Editing a nanobody against a DUF6883 domain-containing protein

The starting design is a 123-residue nanobody that sits against a helix, a strand and nearby loops of a DUF6883 domain-containing protein from Nitrospiraceae. All structures and binding effects here come from computation, not measurement.

Target sequence: MKRSNAARAIVDVRKLRDYCLSREHPRGQHKARVFQSALGWTAASAEEVRRRLLEVVQREEATFLGSDDCGKRYALDFSVHGPAGPVTVRSLWIVRRDEDFPRFASCYIL

Starting design: EVQLLESGGGEVQPGGSLRLSCAASGFTVSDYAMSWYRQAPGKQREWVSIIFRNGNTNYAESVKGRFTISRDNAKNTLYLQMSSLRAEDTAVYYCARSLYSGTAVFDSDFKYWGQGTLVTVKP

Co-folded model of the target and the binder:
């Protein structure tokens, strides 16, 4: 991904608040428990995590994962020091077919 | 201006001890997460230990039980007490301050670095 395109990245806070960090989401609740135990992140953290993801997408090298009908998919991995030690967070991003900037899809701890 | 000055490095025998100091100016050491990193010759820099604003600490597995991070607000100084030193601990040790004071600190948040102090553990 080009750095100028990463500056236009979009992170919808609902993907954090209502999915990745939500204890009530059917598929996300296990992610949310791991984020809370490892980093202290909860749904209340969603806006701060969103801001940090926007910084990360401009700093870190993306790994191309492949293309499909929706667009091109990338992973960005970064380290975070939490109360129980460091973890690696994988963030998943998509550049849609008719767009030239990344959109945040999800994240989880490796 | 934020400045970090490491000292206390030197040569030591295996099993020996050293205390590293990091004198800080331009900020108060207890207001930010602070870390020690090290870099052995020809290797990438690696994290050693962190102390968070709230006083909680964590250590890399390779140093756990042997190293202790602490700080002294009166002297505005971060410390790393090293004991049971081994040859693999030979490295330049760096003090670092994060941009943030939260309980989850991104590795990339460490933006302020000292010049480093060399620790050599003799064979």
């Amino acid at each position: 991904m080009k750095r100028s395109n990463a500056a236009r990245a979009i992170v919808d806070v609902r993907k954090l608040r209502d999915y990745c960090l939500s204890r009530e989401h059917p598929r996300g609740q296990h992610k949310a428990r791991v984020f809370q135990s490892a980093l202290g992140w909860t749904a209340a953290s969603a806006e701060e995590v969103r801001r940090r993801l926007l910084e990360v997408v401009q700093r870190e090298e993306a790994t191309f994962l492949g293309s499909d009908d929706c667009g091109k998919r990338y992973a960005l991995d970064f380290s975070v020091h939490g109360p129980a030690g460091p973890v690696t967070v994988r963030s998943l991003w998509i550049v849609r077919r008719d767009e030239d900037f990344p959109r945040f899809a999800s994240c989880y701890i490796l | 201006e934020v400045q970090l000055l490491e000292s206390g490095g030197g040569e030591v025998q295996p099993g020996g001890s050293l205390r590293l100091s990091c004198a800080a100016s331009g900020f108060t050491v207890s207001d930010y997460a602070m870390s020690w990193y090290r870099q052995a010759p020809g290797k990438q820099r690696e994290w050693v230990s962190i102390i968070f604003r709230n006083g909680n600490t964590n250590y890399a597995e390779s140093v756990k039980g042997r190293f202790t991070i602490s700080r002294d607000n009166a002297k505005n100084t971060l410390y790393l007490q090293m004991s049971s030193l081994r040859a693999e601990d030979t490295a330049v040790y760096y003090c670092a301050r994060s941009l943030y004071s939260g309980t989850a600190v991104f590795d990339s948040d460490f933006k302020y670095w000292g010049q480093g102090t060399l620790v050599t553990v003799k064979p």

Numbering is sequential along each chain, not by an antibody scheme. The binder's CDR3 runs beside the target strand, with V105 and D107 pairing backbone to backbone with target H81 and S79. Between them, binder F106 nestles among target W41, R52, V56, F78 and V80. Binder W47 in the framework and I50 and F52 in CDR2 gather around target H81. Each step edits the best design so far, called the template.

Step 1, S108R, makes for a much worse predicted binder. Serine at this CDR3 position hydrogen-bonds to target R59. The variant cannot be placed reliably, so repulsion between the arginines is only a plausible cause.

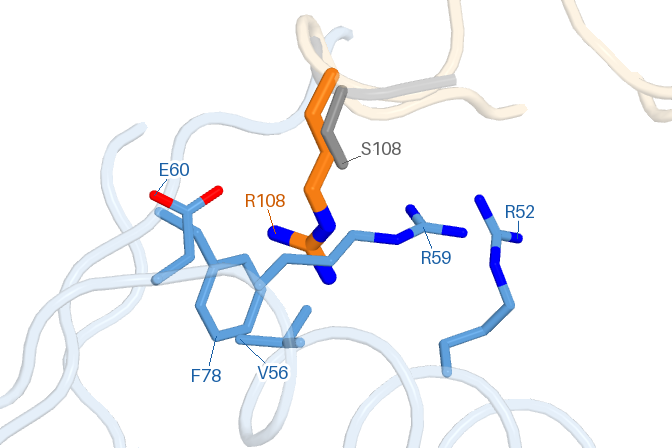
S108R is laid onto the template's pose near target R59 and E60, with the old side chain gray, the new one orange and target residues blue. These views use one predicted model apiece and draw its polar contacts as dashes; the description keeps to bonds found in a majority of the models.

In step 2, where T103L is made, predicted affinity slips. This CDR3 threonine only grazes target L39, H81, G82 and P83. With no dependable pose for the variant, the contacts leave the loss unexplained.

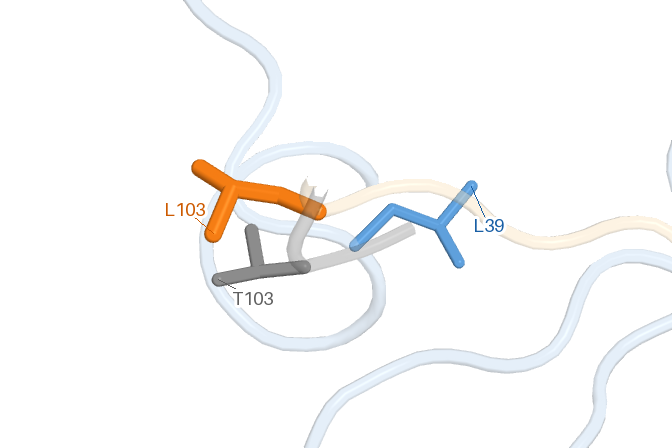
T103L is laid onto the template's pose beside target L39.

If A104I is made, as in step 3, binding is likely to be far better. The CDR3 alanine rests on target L39 and W41. Isoleucine keeps W41, trades L39 for E48 and adds a backbone hydrogen bond to target R52. The larger hydrophobic side chain probably fills space beside the helix. A104I joins the template.

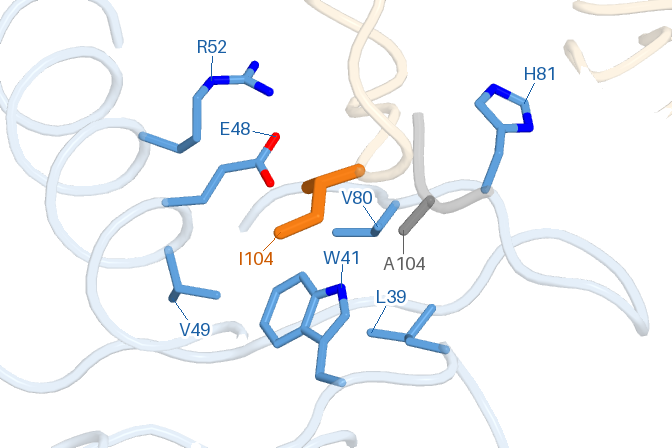
A104I is shown with target L39, W41, E48 and R52.

Step 4, N58Y+F106S, leaves predicted affinity greatly diminished versus the template. N58 in CDR2 hydrogen-bonds to the backbone of target G82 and P83, while F106 occupies the largely hydrophobic pocket between helix and strand. No trustworthy pose emerges. A small polar serine may leave that pocket empty, but the edits are not separated.

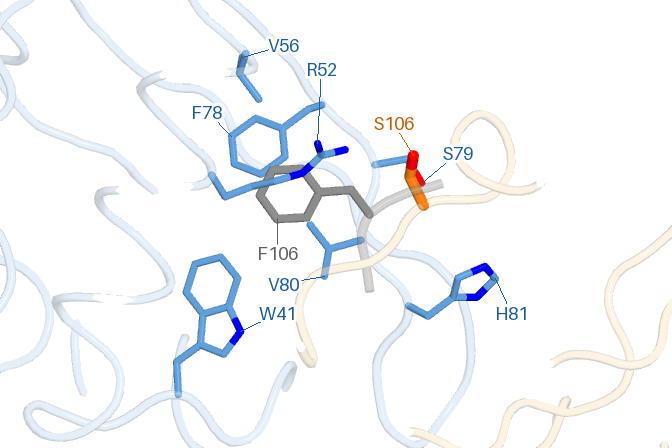
F106S is shown with target W41, V56, F78 and V80.

Relative to the template, step 5's N58H+F106L probably binds about the same. Histidine lies against target G82 and P83 and keeps the bond to the P83 backbone. Leucine holds target R52, F78 and V80 but not W41 or V56. Meanwhile binder Y100 switches its hydrogen bond from target E55 to E48, which binder T103 also engages. Gains and losses may cancel, and the template stays.

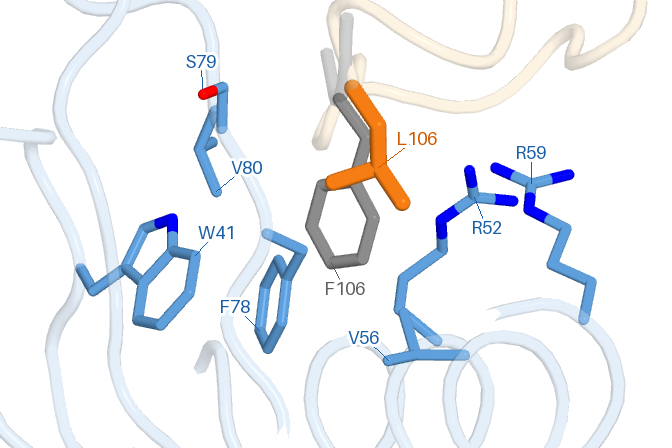
F106L is shown with target R52, V56, F78 and V80.

In step 6, F52Y has a strongly unfavorable computed effect on binding. The CDR2 phenylalanine touches target H81 and G82. Tyrosine stays on H81 and bonds to its backbone but leaves G82, and binder F106 loses target W41. Accommodating the hydroxyl may cost more than its bond returns.

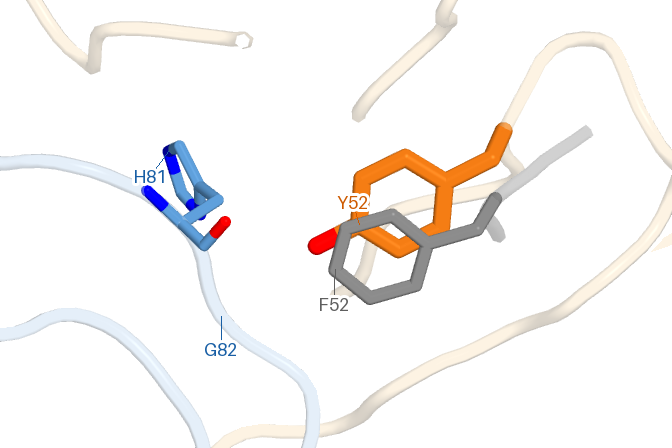
F52Y is shown beside target H81 and G82.

Step 7, D107N+S108Y, makes for a far worse modelled binder. Asparagine still bonds to target H81 but gives up the backbone pairing with S79. Tyrosine leans on target R59 in place of serine's hydrogen bond, and a salt bridge from binder D109 to R59 disappears. Either edit could be loosening this polar stretch.

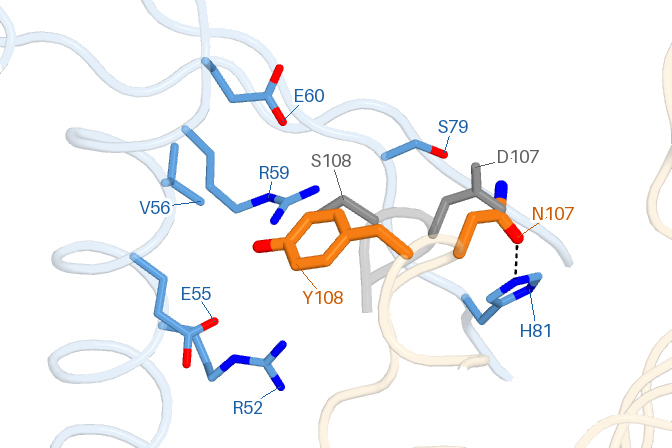
D107N+S108Y is shown with target R59, S79 and H81.

Where N58V is made, in step 8, predicted affinity climbs. Asparagine's hydrogen bonds to the backbone of target G82 and P83 give way to valine resting on P83. Proline offers a nonpolar surface, and covering it may be worth more than bonds that compete with water. N58V is carried forward.

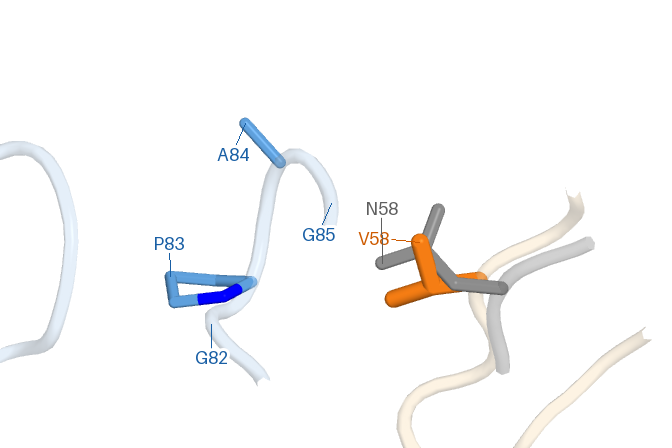
N58V is shown beside target G82, P83, A84 and G85.

With Y100F+F106W in step 9, binding is likely to be much poorer. Phenylalanine at CDR3 position 100 touches target R52 and E55 but lacks the hydroxyl that bonds to E55. Tryptophan reaches target L53 and leaves W41, while binder S108 loses its bond to target R59. Lost bonds and added bulk could both contribute.

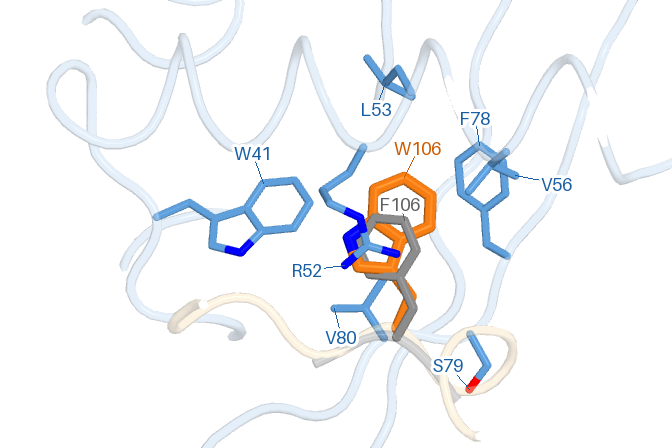
F106W is shown with target W41, L53, V56 and F78.

Step 10, S108N, leaves expected affinity diminished. Asparagine hydrogen-bonds to target E60 instead of R59, which suggests that serine's shorter reach suits this spot on the helix.

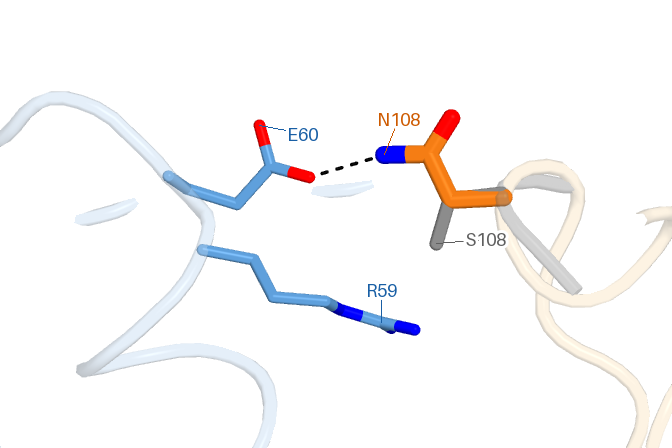
S108N is shown beside target R59 and E60.

Relative to the template, step 11's F106Y probably binds far worse. The ring keeps target R52, V56, F78 and V80 but loses W41. A hydroxyl in mostly nonpolar surroundings is a likely burden, and new bonds from binder T103 and I104 to target E48 do not make up the loss.

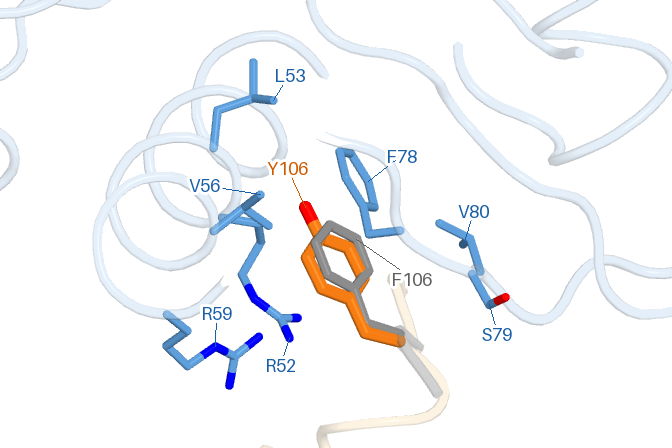
F106Y is shown with target R52, V56, F78 and V80.

In step 12, F106L+D107E has a favorable predicted effect on binding. Leucine again contacts target R52, F78 and V80, releasing W41 and V56. Glutamate preserves aspartate's links to target S79 and H81. Binder T103 and I104 gain bonds to target E48, and binder K111 no longer sits near the like-charged target R59. The loop may settle more comfortably, though neither edit can take the credit alone. Both enter the template.

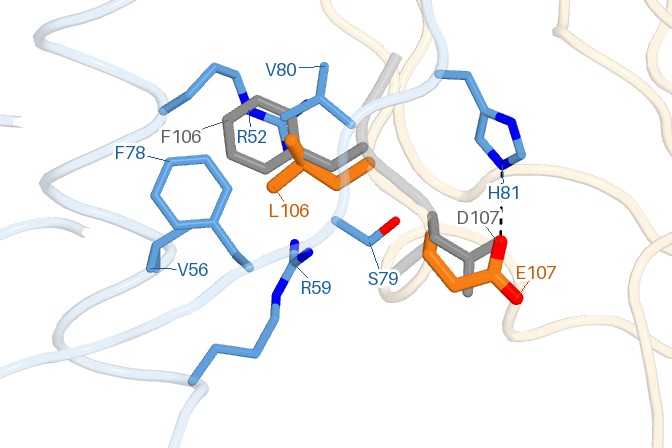
F106L+D107E is shown with target R52, F78, S79, V80 and H81.

Step 13, I104L, is predicted to make a much worse binder. Both isomers touch target W41, E48, V49 and R52, but with leucine the backbones of binder residues 103 and 104 stop bonding to E48. Isoleucine's branch close to the backbone may help hold the loop in shape.

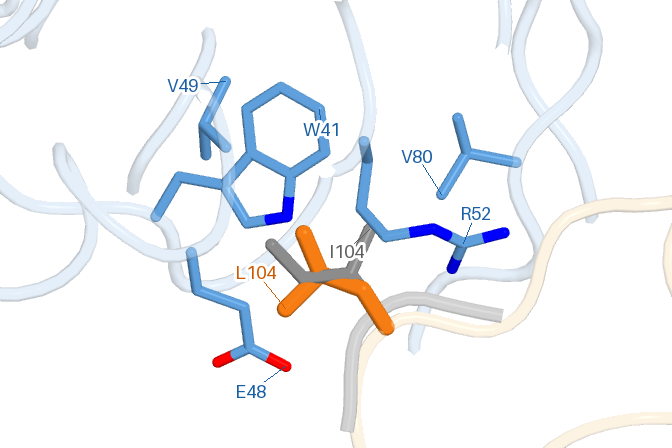
I104L is shown with target W41, E48, V49 and R52.

Where L106W is made, in step 14, modelled affinity falls sharply. Tryptophan adds target W41 and V56 to leucine's contacts, yet binder I104 stops packing against target R52, binder D109 loses its salt bridge to target R59, and binder K111 again nears R59. The large ring seems to gain contact at its neighbors' expense.

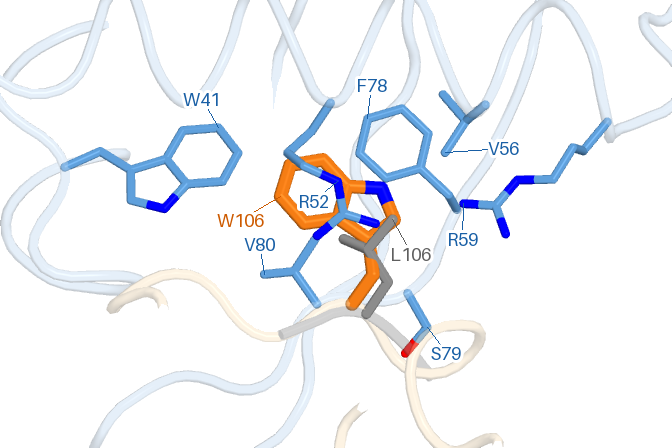
L106W is shown with target W41, R52, V56 and R59.

If I104Y is made, as in step 15, binding is likely to be poorer. Tyrosine keeps target W41 and E48, bonds to E48 and reaches V80, but leaves V49 and R52. Binder T103 lets go of target E48, and binder V58 of target P83, suggesting that the ring shifts how the nanobody sits.

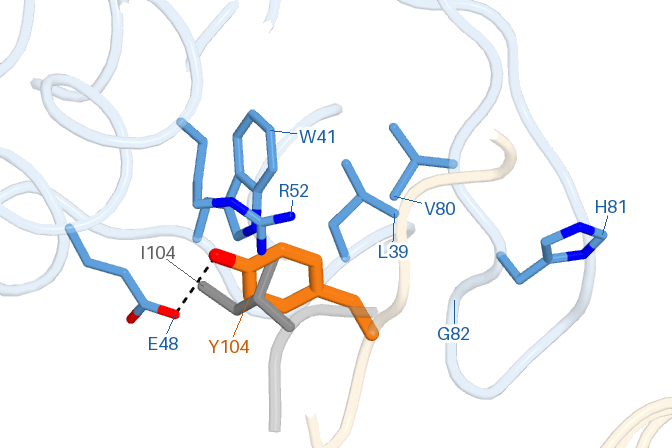
I104Y is shown near target W41, E48 and V80, with the template laid onto the variant's pose.

Step 16, L106P+S108E, leaves computed affinity far below the template's. It replaces the pocket leucine and a serine that now bonds to target R59 and E60, and the variant's placement is uncertain. Proline could distort the backbone beside the strand, and glutamate could repel target E60.

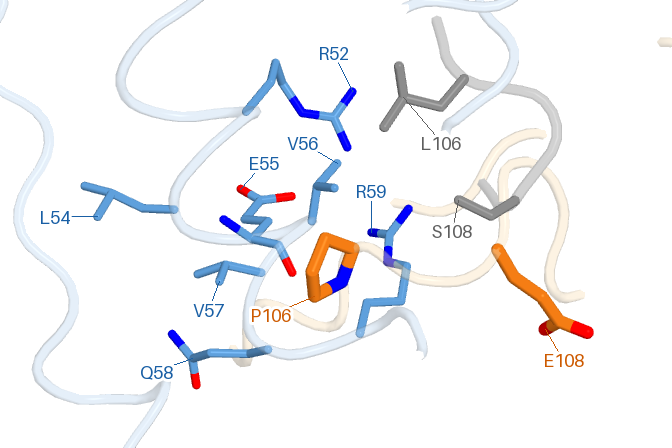
L106P+S108E is laid onto the template's pose near target R52, E55, V56 and R59.

Compared with the template, step 17's I104Q probably binds much worse. Glutamine keeps target W41 and E48 and the backbone bond to R52, but no longer packs against V49 or R52, and the backbone bonds to E48 vanish. A polar amide appears a poor substitute for branched hydrocarbon here.

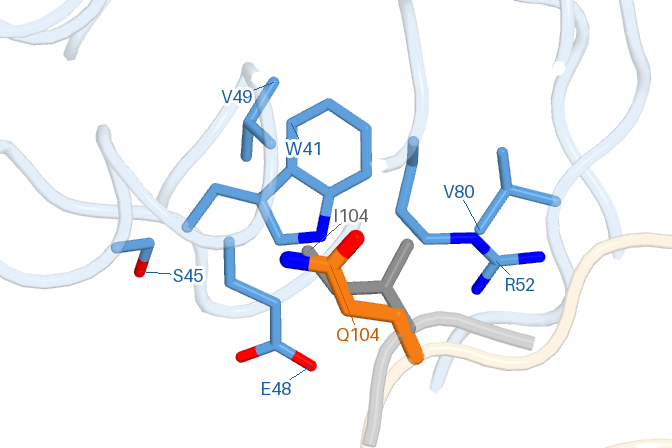
I104Q is shown with target W41, E48, V49 and R52.

In step 18, S108G has an unfavorable expected effect on binding. Glycine loses serine's bonds to target R59 and E60 and merely brushes R59, while binder I104 loses its packing against target R52. Small size alone is apparently not enough.

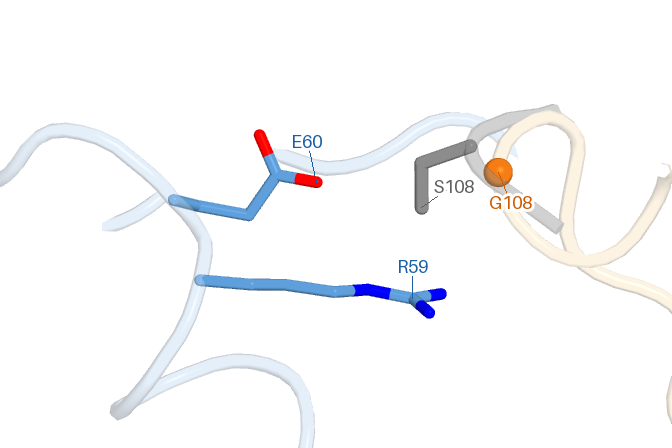
S108G is shown beside target R59 and E60.

The best design overall is the template from step 12, carrying N58V+A104I+F106L+D107E. Its modelled interface is confident, and it is predicted to bind far better than the start.

Final design: EVQLLESGGGEVQPGGSLRLSCAASGFTVSDYAMSWYRQAPGKQREWVSIIFRNGNTVYAESVKGRFTISRDNAKNTLYLQMSSLRAEDTAVYYCARSLYSGTIVLESDFKYWGQGTLVTVKP

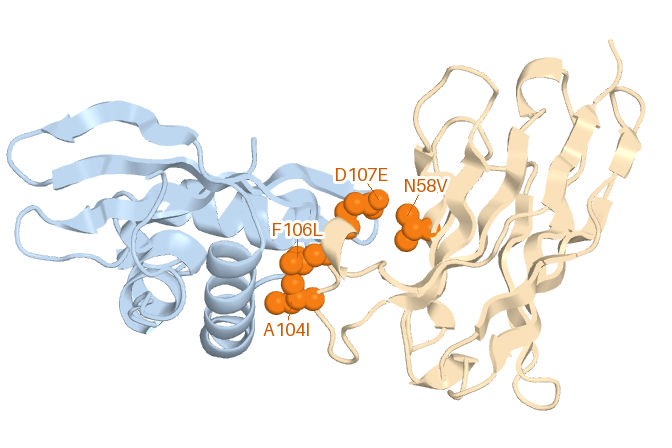
The whole final complex is shown with the target pale blue, the binder pale orange and side chains that differ from the start as orange spheres.

Against this target, the predictions favor a CDR3 that pairs its backbone with target S79 and H81 and sets well-fitted hydrophobic side chains against the helix. Binder position 104 prefers isoleucine, lying on target W41, E48, V49 and R52, over alanine, leucine, tyrosine or glutamine. Position 106 suits phenylalanine or leucine, with leucine plus glutamate at 107 the best combination tried. Position 108 favors serine, small yet able to bond to target R59 and E60. Around these, binder Y100 and T103 bond to target E48, and binder D109 forms salt bridges with target R52 and R59.

In CDR2, the predictions favor phenylalanine at 52 against target H81 and valine at 58 against target P83. They argue against tyrosine at 52 or 106, tryptophan at 106, leucine at 103, and enlarging or removing the side chain at 108. An added contact is no guarantee of better predicted binding, especially when neighboring contacts are lost with it.